Side-chain replacements in a minibinder against a histidine kinase

The starting design is a 78-residue minibinder whose two helices lie across a largely helical surface of a histidine kinase from Nitriliruptoria, possibly a single domain of that protein. All structures and effects on binding described here come from a prediction model, not from laboratory measurement.

Target sequence: MSTTIAAILERKGHEVVTIAPEQTVSEVVAALRERGIGALVVVDGDDGVAGIVSERDVVRHLAEVGGDVLLARVADVMTTPVHTCTPQSTMDELTEQMTERRIRHLPVCEDGRLVGIVSIGDVVKERFEELHDHNRQLESYVAGSY

Starting design: GEEEEEEEEAALRRLFELLEEQKEEDEELLREAADKLKEMYENGVDIEYLKELMNLVQQHYGKFYKKFRSFFKKFEAQ

A model of the two together, with the target as the first chain:
């Protein structure tokens, strides 16, 4: 049985930080640093989720173009199109999406509405903790029998 | 039980393999970014601006992969 994204969001929180395509890379960097997060979801008014932007995207833009990278617009550096998942998606489905598509972040959408974000870090942590919790429960049970 | 534990280990291995591949890609990206910064310095771009960009480049590489190193070491120890 695989844990759902909904369960992950309950444990990590539902906060998702967004930014508009016309905002600047400088604003991206500031937001990522202030919030201690790896990516922002780009939302374009009524069009919904337009993309995702991370420090990796910013560094890639610097490497390719140089110049005034901090003045560049989010629309010019963001990753698009963006792949999403739902709260009902399983951790196994998410793992497959991330590994097959080589992506680190998935916005979580329900009925066309952005409701969260899950990162590869969240998935690694969750799977690792489930592995350790399973082992500790078995070890504790056996040890308690002494 | 043991079958479930093996499935979790396989999933983690796939994720760590992706992260290792991306680490190699990011190392190349960082070299390219560093070369671009050097070019900008040689072309007279303001040193304070270049220091700001260098900090961004250095934060990208180190911070992300550091947190997975602990998990990876524990995983290999099993």
């Amino acid at each position: 049985m695989s844990t759902t994204i909904a369960a992950i969001l309950e444990r990590k929180g539902h906060e998702v930080v967004t930014i508009a395509p016309e905002q600047t890379v400088s604003e991206v960097v500031a937001a990522l640093r202030e919030r201690g997060i790896g990516a922002l979801v780009v939302v374009d008014g009524d069009d919904g989720v337009a993309g995702i932007v991370s420090e990796r995207d910013v560094v890639r833009h610097l490497a390719e173009v140089g110049g005034d990278v901090l003045l560049a617009r989010v629309a010019d550096v963001m990753t698009t199109p963006v792949h999403t998942c739902t709260p009902q998606s399983t951790m196994d489905e998410l793992t497959e999406q991330m590994t097959e598509r080589r992506i680190r972040h998935l916005p979580v959408c329900e009925d066309g509405r952005l409701v969260g974000i899950v990162s590869i870090g969240d998935v690694v942590k969750e799977r690792f903790e489930e592995l350790h919790d399973h082992n500790r429960q078995l070890e504790s049970y056996v040890a308690g029998s002494y | 039980g043991e079958e479930e534990e093996e499935e979790e280990e396989a999933a983690l291995r796939r994720l760590f393999e992706l992260l290792e591949e991306q680490k190699e890609e990011d190392e190349e990206l960082l070299r390219e970014a560093a070369d671009k910064l050097k070019e900008m310095y040689e072309n007279g771009v303001d040193i304070e601006y270049l220091k700001e960009l260098m900090n961004l480049v250095q934060q990208h590489y180190g911070k992300f992969y550091k947190k997975f190193r602990s998990f990876f070491k524990k995983f290999e120890a099993q």

On the binder's first helix, Leu12, Leu15, Phe16 and Leu19 cover a hydrophobic patch around target Ile120 and Val124, while Glu21, Glu25 and Asp26 pair with a cluster of target arginines, Arg56, Arg102 and Arg104. The second helix runs from target Leu70 past Glu55 to Phe128. Each variant is compared with the working design, the best one so far.

The first variant, R14A, ranks lower than the starting design. Both the arginine and the alanine only graze target Thr99, so local contacts explain little. Farther along the helix, binder Gln22 loses its hydrogen bonds to target Arg102 and Arg104, suggesting an indirect cost.

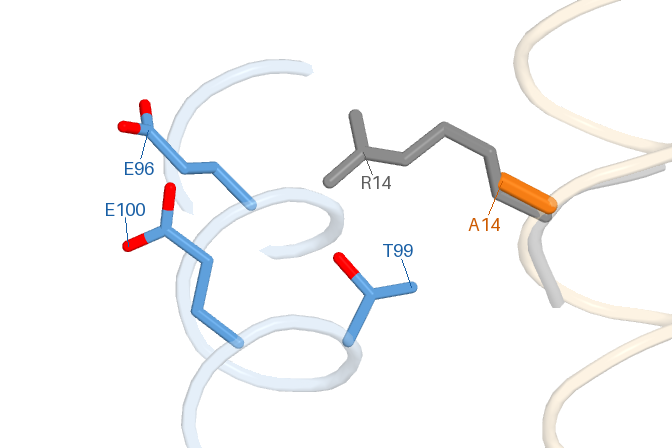
R14A beside target Glu96, Thr99 and Glu100, with the old side chain gray, the new one orange and target residues blue. In every panel, a dashed line is a polar contact in that particular model; a bond that most other predictions lack is treated as absent in the text.

L29E is predicted to destabilize the complex greatly. Binder Leu29 rests against target Val59 and Arg60. Glutamate forms salt bridges with target Arg56 and Arg60 but leaves the valine. The new ion pairs probably cannot repay the lost hydrophobic contact and the cost of drawing a carboxylate partly out of water.

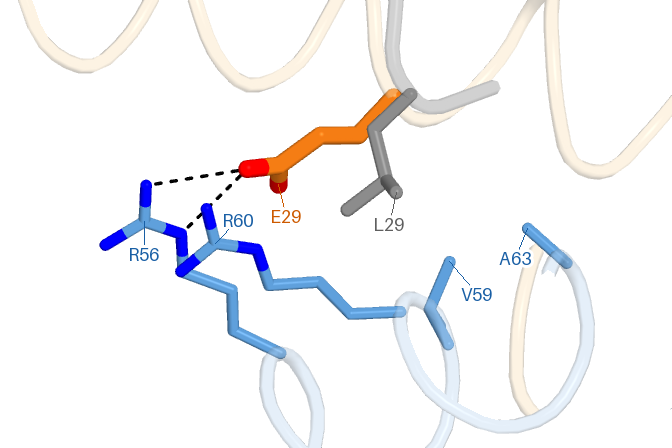
L29E with target Arg56, Val59, Arg60 and Ala63.

With Q59N, predicted binding is essentially unchanged, and the starting design stays. Gln59, on the binder's second helix, has no consistent partner, and the shorter asparagine only brushes target Glu55, as befits a peripheral position.

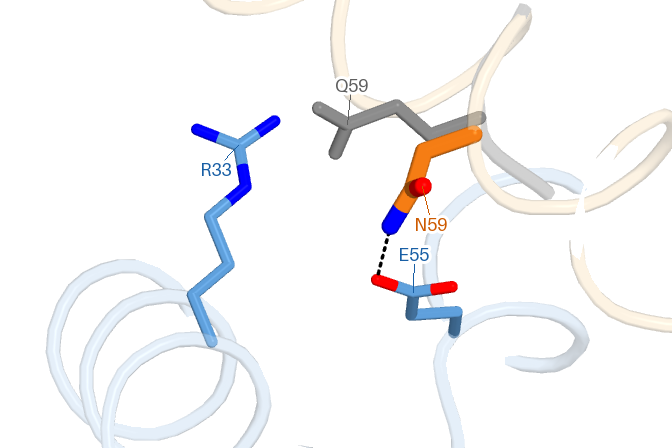
Q59N near target Arg33 and Glu55.

L18I reduces predicted binding. Binder Leu18 leans on target Arg102, and isoleucine reaches Thr99 and Ile120 as well. However, the hydrogen bonds of binder Gln22, one turn away, rearrange. That disturbance, or the lower helix propensity of a beta-branched residue, may outweigh the added contact.

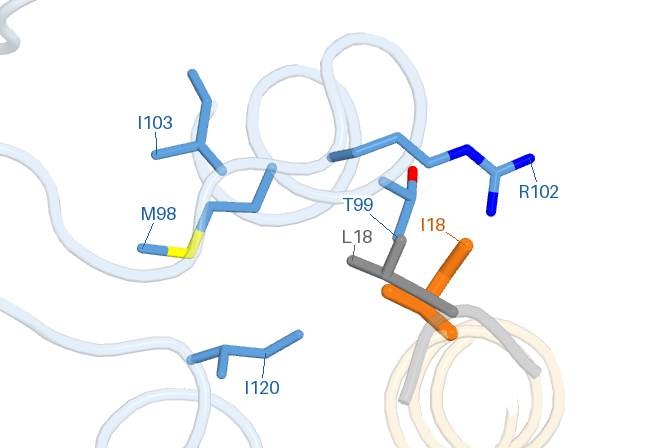
L18I among target Met98, Thr99, Arg102 and Ile120.

L53T is predicted to stabilize the complex and enters the working design. On the second helix, Leu53 touches target Val69 and Leu70, whereas threonine meets target Val29. Binder Tyr49 also reaches Val29, and binder Glu52 gains a salt bridge with target Arg33. The smaller side chain seems to let this stretch of helix settle differently.

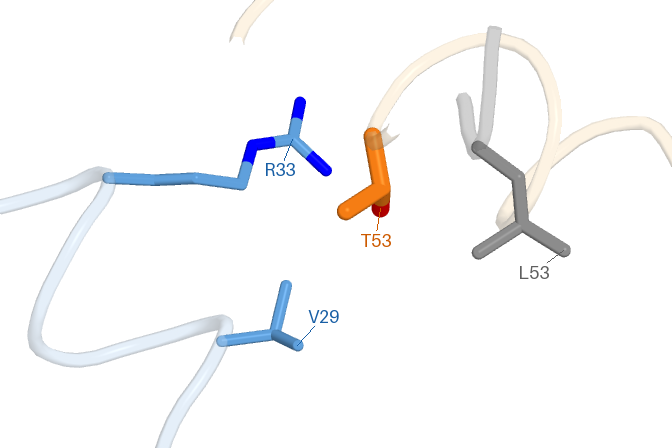
L53T with target Val29 and Arg33, the old binder laid onto the new pose.

T53M, at the same position, ranks lower, so threonine is kept. Methionine retains target Val29 and extends to Val58, but binder Tyr49 and Leu50 lose their contacts with target Val29 and Val69, respectively. With both leucine and methionine behind threonine, the site appears to suit a compact residue.

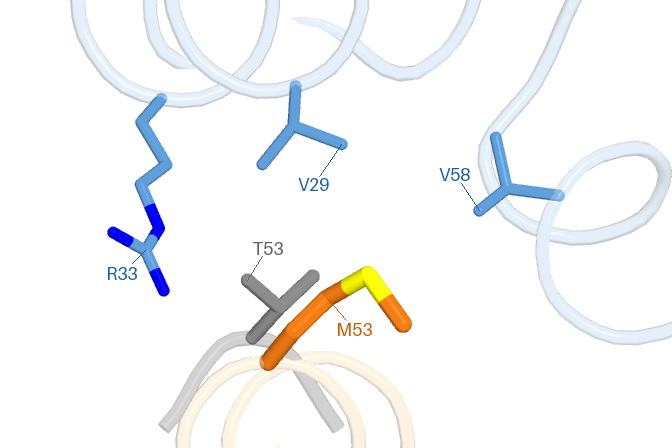
T53M beside target Val29, Arg33 and Val58.

G1S+Q22F improves predicted binding, and both replacements join L53T in the working design. Binder Gly1 skims target His134, while serine has no lasting contact. Binder Gln22 hydrogen-bonds to target Arg104; phenylalanine gives up that bond and lies against Arg102, Arg104 and Ile120. An aromatic ring suits both flat, positive guanidinium groups and aliphatic carbon, making Q22F the likelier contributor, though neither replacement is tested alone.

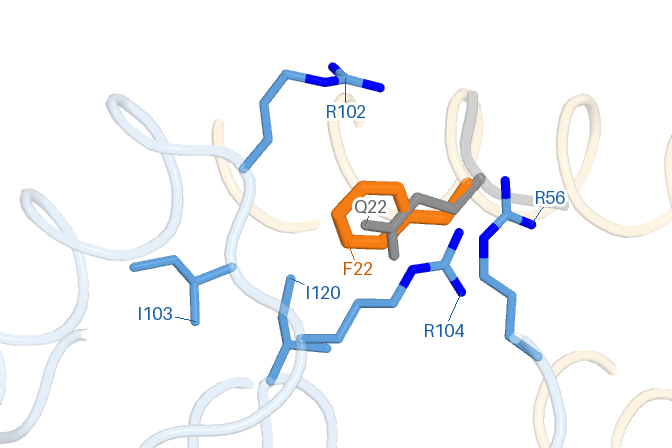
Q22F among target Arg56, Arg102, Arg104 and Ile120.

With H60M, predicted binding is sharply reduced. His60, on the binder's second helix, touches target Glu55 and hydrogen-bonds to it. Methionine contacts Glu55 and Val59 but cannot donate that bond, plausibly leaving the carboxylate short of a partner. Binder Phe22 also parts from target Ile120, so the change spreads to the other helix.

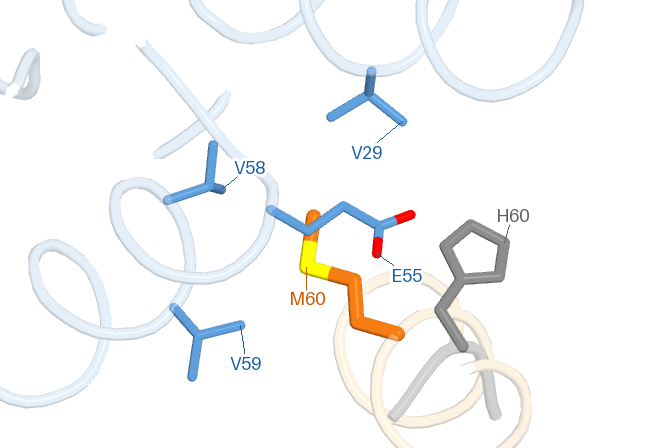
H60M with target Val29, Glu55, Val58 and Val59, the old binder laid onto the new pose.

L37I ranks below the working design. Either side chain, late in the first helix, meets target Leu62. Elsewhere, binder Leu50 trades target Val69 for Leu62, and binder Gln78 loses its hydrogen bond to target Asn135. Side-chain shape may matter, but the contacts offer no clear cause.

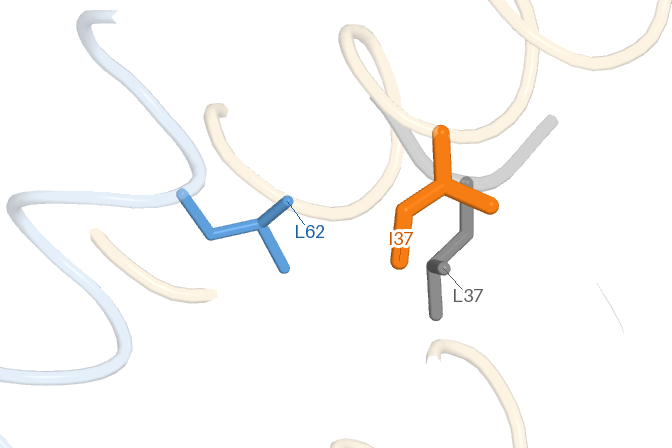
L37I next to target Leu62.

E8I leaves predicted binding about the same and is not adopted. Binder Glu8 forms a salt bridge with target Arg127 but also sits near the negative Asp92. Isoleucine exchanges both attraction and repulsion for contact with target Arg127, Glu130 and Leu131, apparently an even trade.

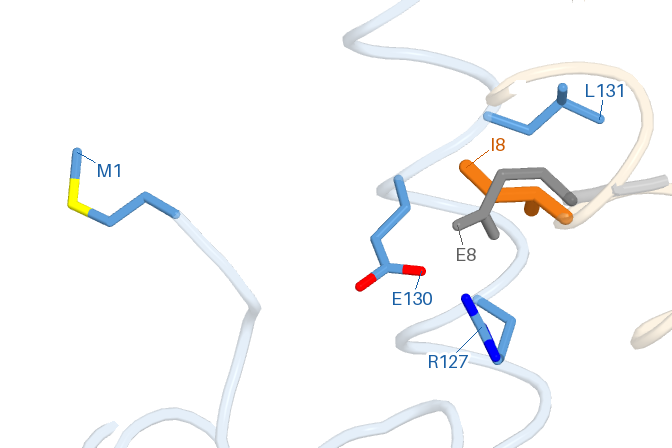
E8I with target Met1, Arg127, Glu130 and Leu131.

E9K+H60M is predicted to destabilize the complex strongly. Binder position 9 touches target Leu131 whichever charge it carries. Met60 lies against target Arg56 and Val59, without the hydrogen bond to Glu55. H60M alone causes a large drop, so it could account for this one, and E9K provides no rescue.

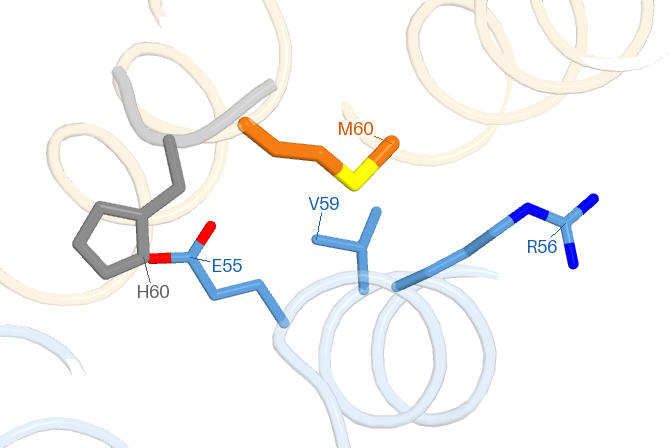
H60M near target Glu55, Arg56 and Val59, the old binder laid onto the new pose.

L15D+H60M ranks far lower. Binder Leu15 nestles among target Thr95, Thr99, Ile120 and Val124. Aspartate gives up Thr99 and Val124 and forms a salt bridge with target Arg127. Because binder Met60 again lacks the bond to target Glu55, the aspartate's share of the loss cannot be separated.

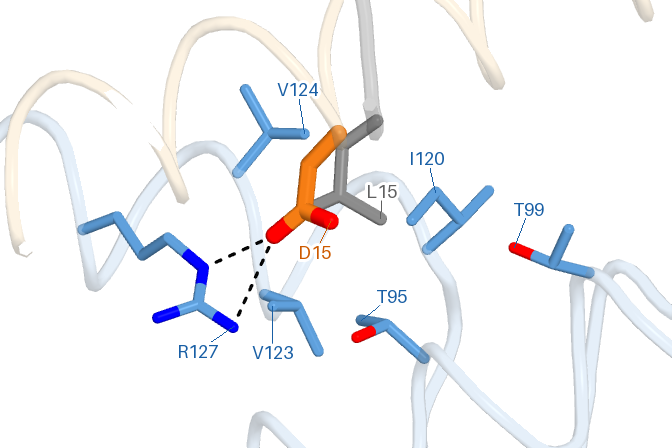
L15D among target Thr95, Thr99, Ile120, Val124 and Arg127.

For L15D+L56F, predicted binding is reduced. Binder Asp15 again pairs with target Arg127, now touching neither Ile120 nor Val124. On the second helix, Phe56 meets target Arg33 just as leucine does. Thinner hydrophobic coverage around position 15 is a possible cause, though the bulkier residue at 56 may also contribute.

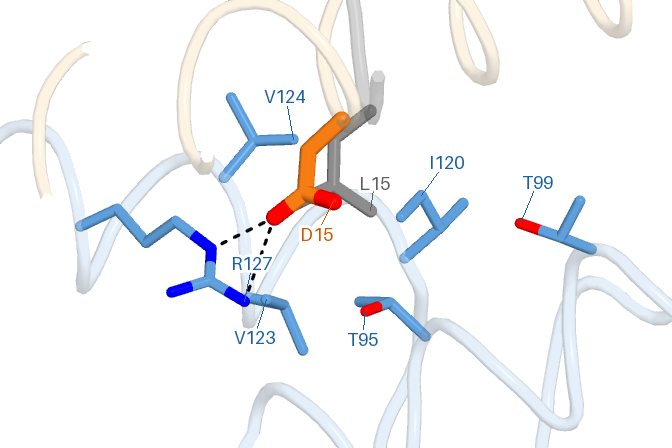
L15D with target Thr95, Ile120, Val123, Val124 and Arg127.

L12A+L18F greatly reduces predicted binding. Binder Leu12 spans target Val124, Arg127 and Phe128, while alanine reaches none of them and only grazes Leu131. Phenylalanine at binder position 18 keeps target Thr99 and Arg102 but loses Ile120. Between them, binder Leu15 slips off target Thr95 and Thr99. The whole leucine row seems disturbed, and either replacement could be responsible.

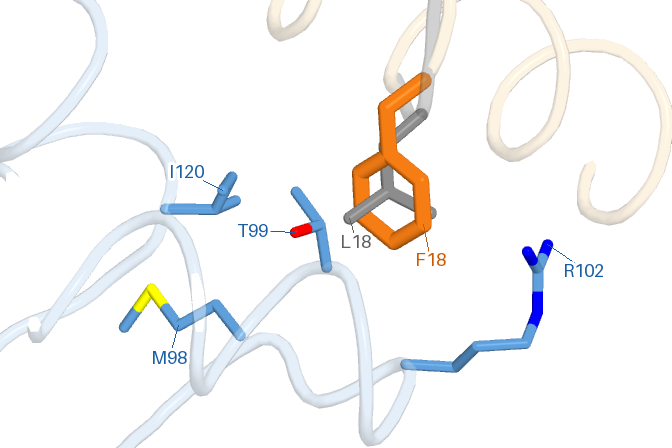
L18F beside target Met98, Thr99, Arg102 and Ile120.

H60M+K74E is predicted to destabilize the complex severely. The hydrogen bond from binder position 60 to target Glu55 disappears, and glutamate at 74 drops the contact that lysine makes with target Phe128. Lysine's long, positively charged side chain is generally the better partner for an aromatic ring, but H60M masks any separate cost.

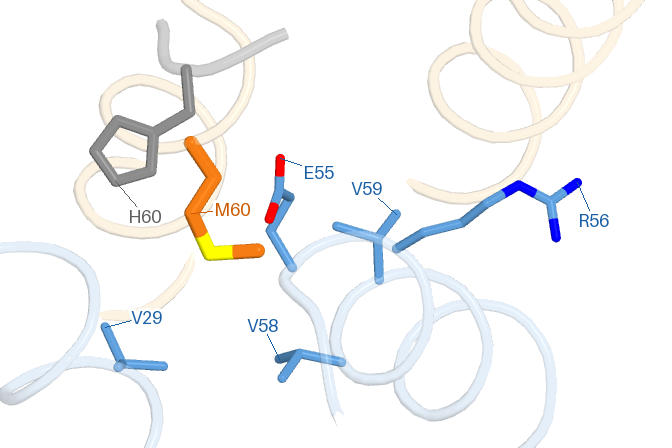
H60M with target Glu55, Arg56, Val58 and Val59, the old binder laid onto the new pose.

E8I+L15D ranks level with the working design, which is retained. Binder Ile8 lies along target Arg127, Glu130 and Leu131, while binder Asp15 touches Val124 and takes over the salt bridge to Arg127. Since E8I alone is neutral, aspartate appears to cost little in this setting. Perhaps removing Glu8 spares it a competitor for the same arginine, one present in both earlier L15D variants.

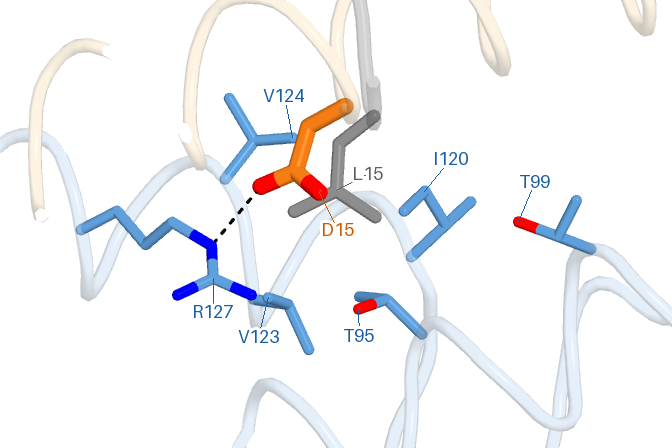
L15D near target Thr95, Thr99, Val124 and Arg127.

With E8W+F22E, predicted binding is much reduced. Binder Trp8 contacts target Glu130, Leu131 and His134, forfeiting the salt bridge to Arg127. Binder Glu22 pairs with target Arg56 and Arg104 but abandons Arg102 and Ile120. Binder Glu25 also loses its bridge to Arg104, and binder Leu12 leaves target Val124 and Phe128. Another acid may merely compete with its neighbors, or tryptophan may displace the helix; this variant cannot distinguish the two.

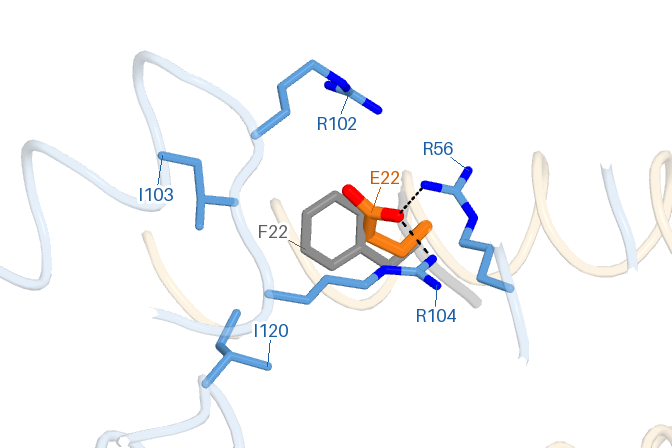
F22E among target Arg56, Arg102, Arg104 and Ile120.

The best design overall carries G1S+Q22F+L53T. It ranks far higher than the starting design, and its interface is predicted with confidence.

Final design: SEEEEEEEEAALRRLFELLEEFKEEDEELLREAADKLKEMYENGVDIEYLKETMNLVQQHYGKFYKKFRSFFKKFEAQ

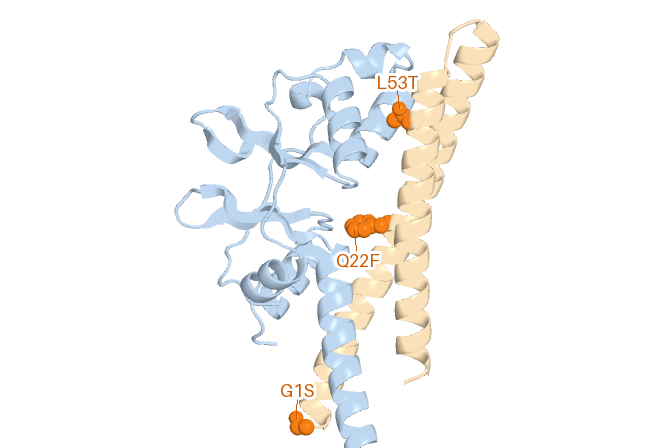
The whole final complex, with the target pale blue, the binder pale orange and side chains that differ from the start as orange spheres.

Against this target, the predictions favor a hydrophobic first-helix face, with binder Leu12, Leu15, Phe16, Leu18 and Leu19 covering the patch around target Ile120, Val124 and Phe128. At the target's arginine cluster, they favor an aromatic residue at binder position 22, flanked by the existing acids at 21, 25 and 26. Leucine is preferred at binder positions 29 and 37, facing target Val59 and Leu62. The second helix does best with a compact threonine at 53 and a hydrogen-bonding histidine at 60, opposite target Glu55.

Binder positions 8 and 59 show some tolerance, and aspartate at 15 breaks even only alongside Ile8. The predictions argue against methionine at 60, long side chains at 53, isoleucine at 18 or 37, alanine at 14, and shrinking Leu12 while enlarging Leu18. They also discourage giving up hydrophobic contact for extra acids near the arginine cluster, most clearly at binder position 29, even when new salt bridges form.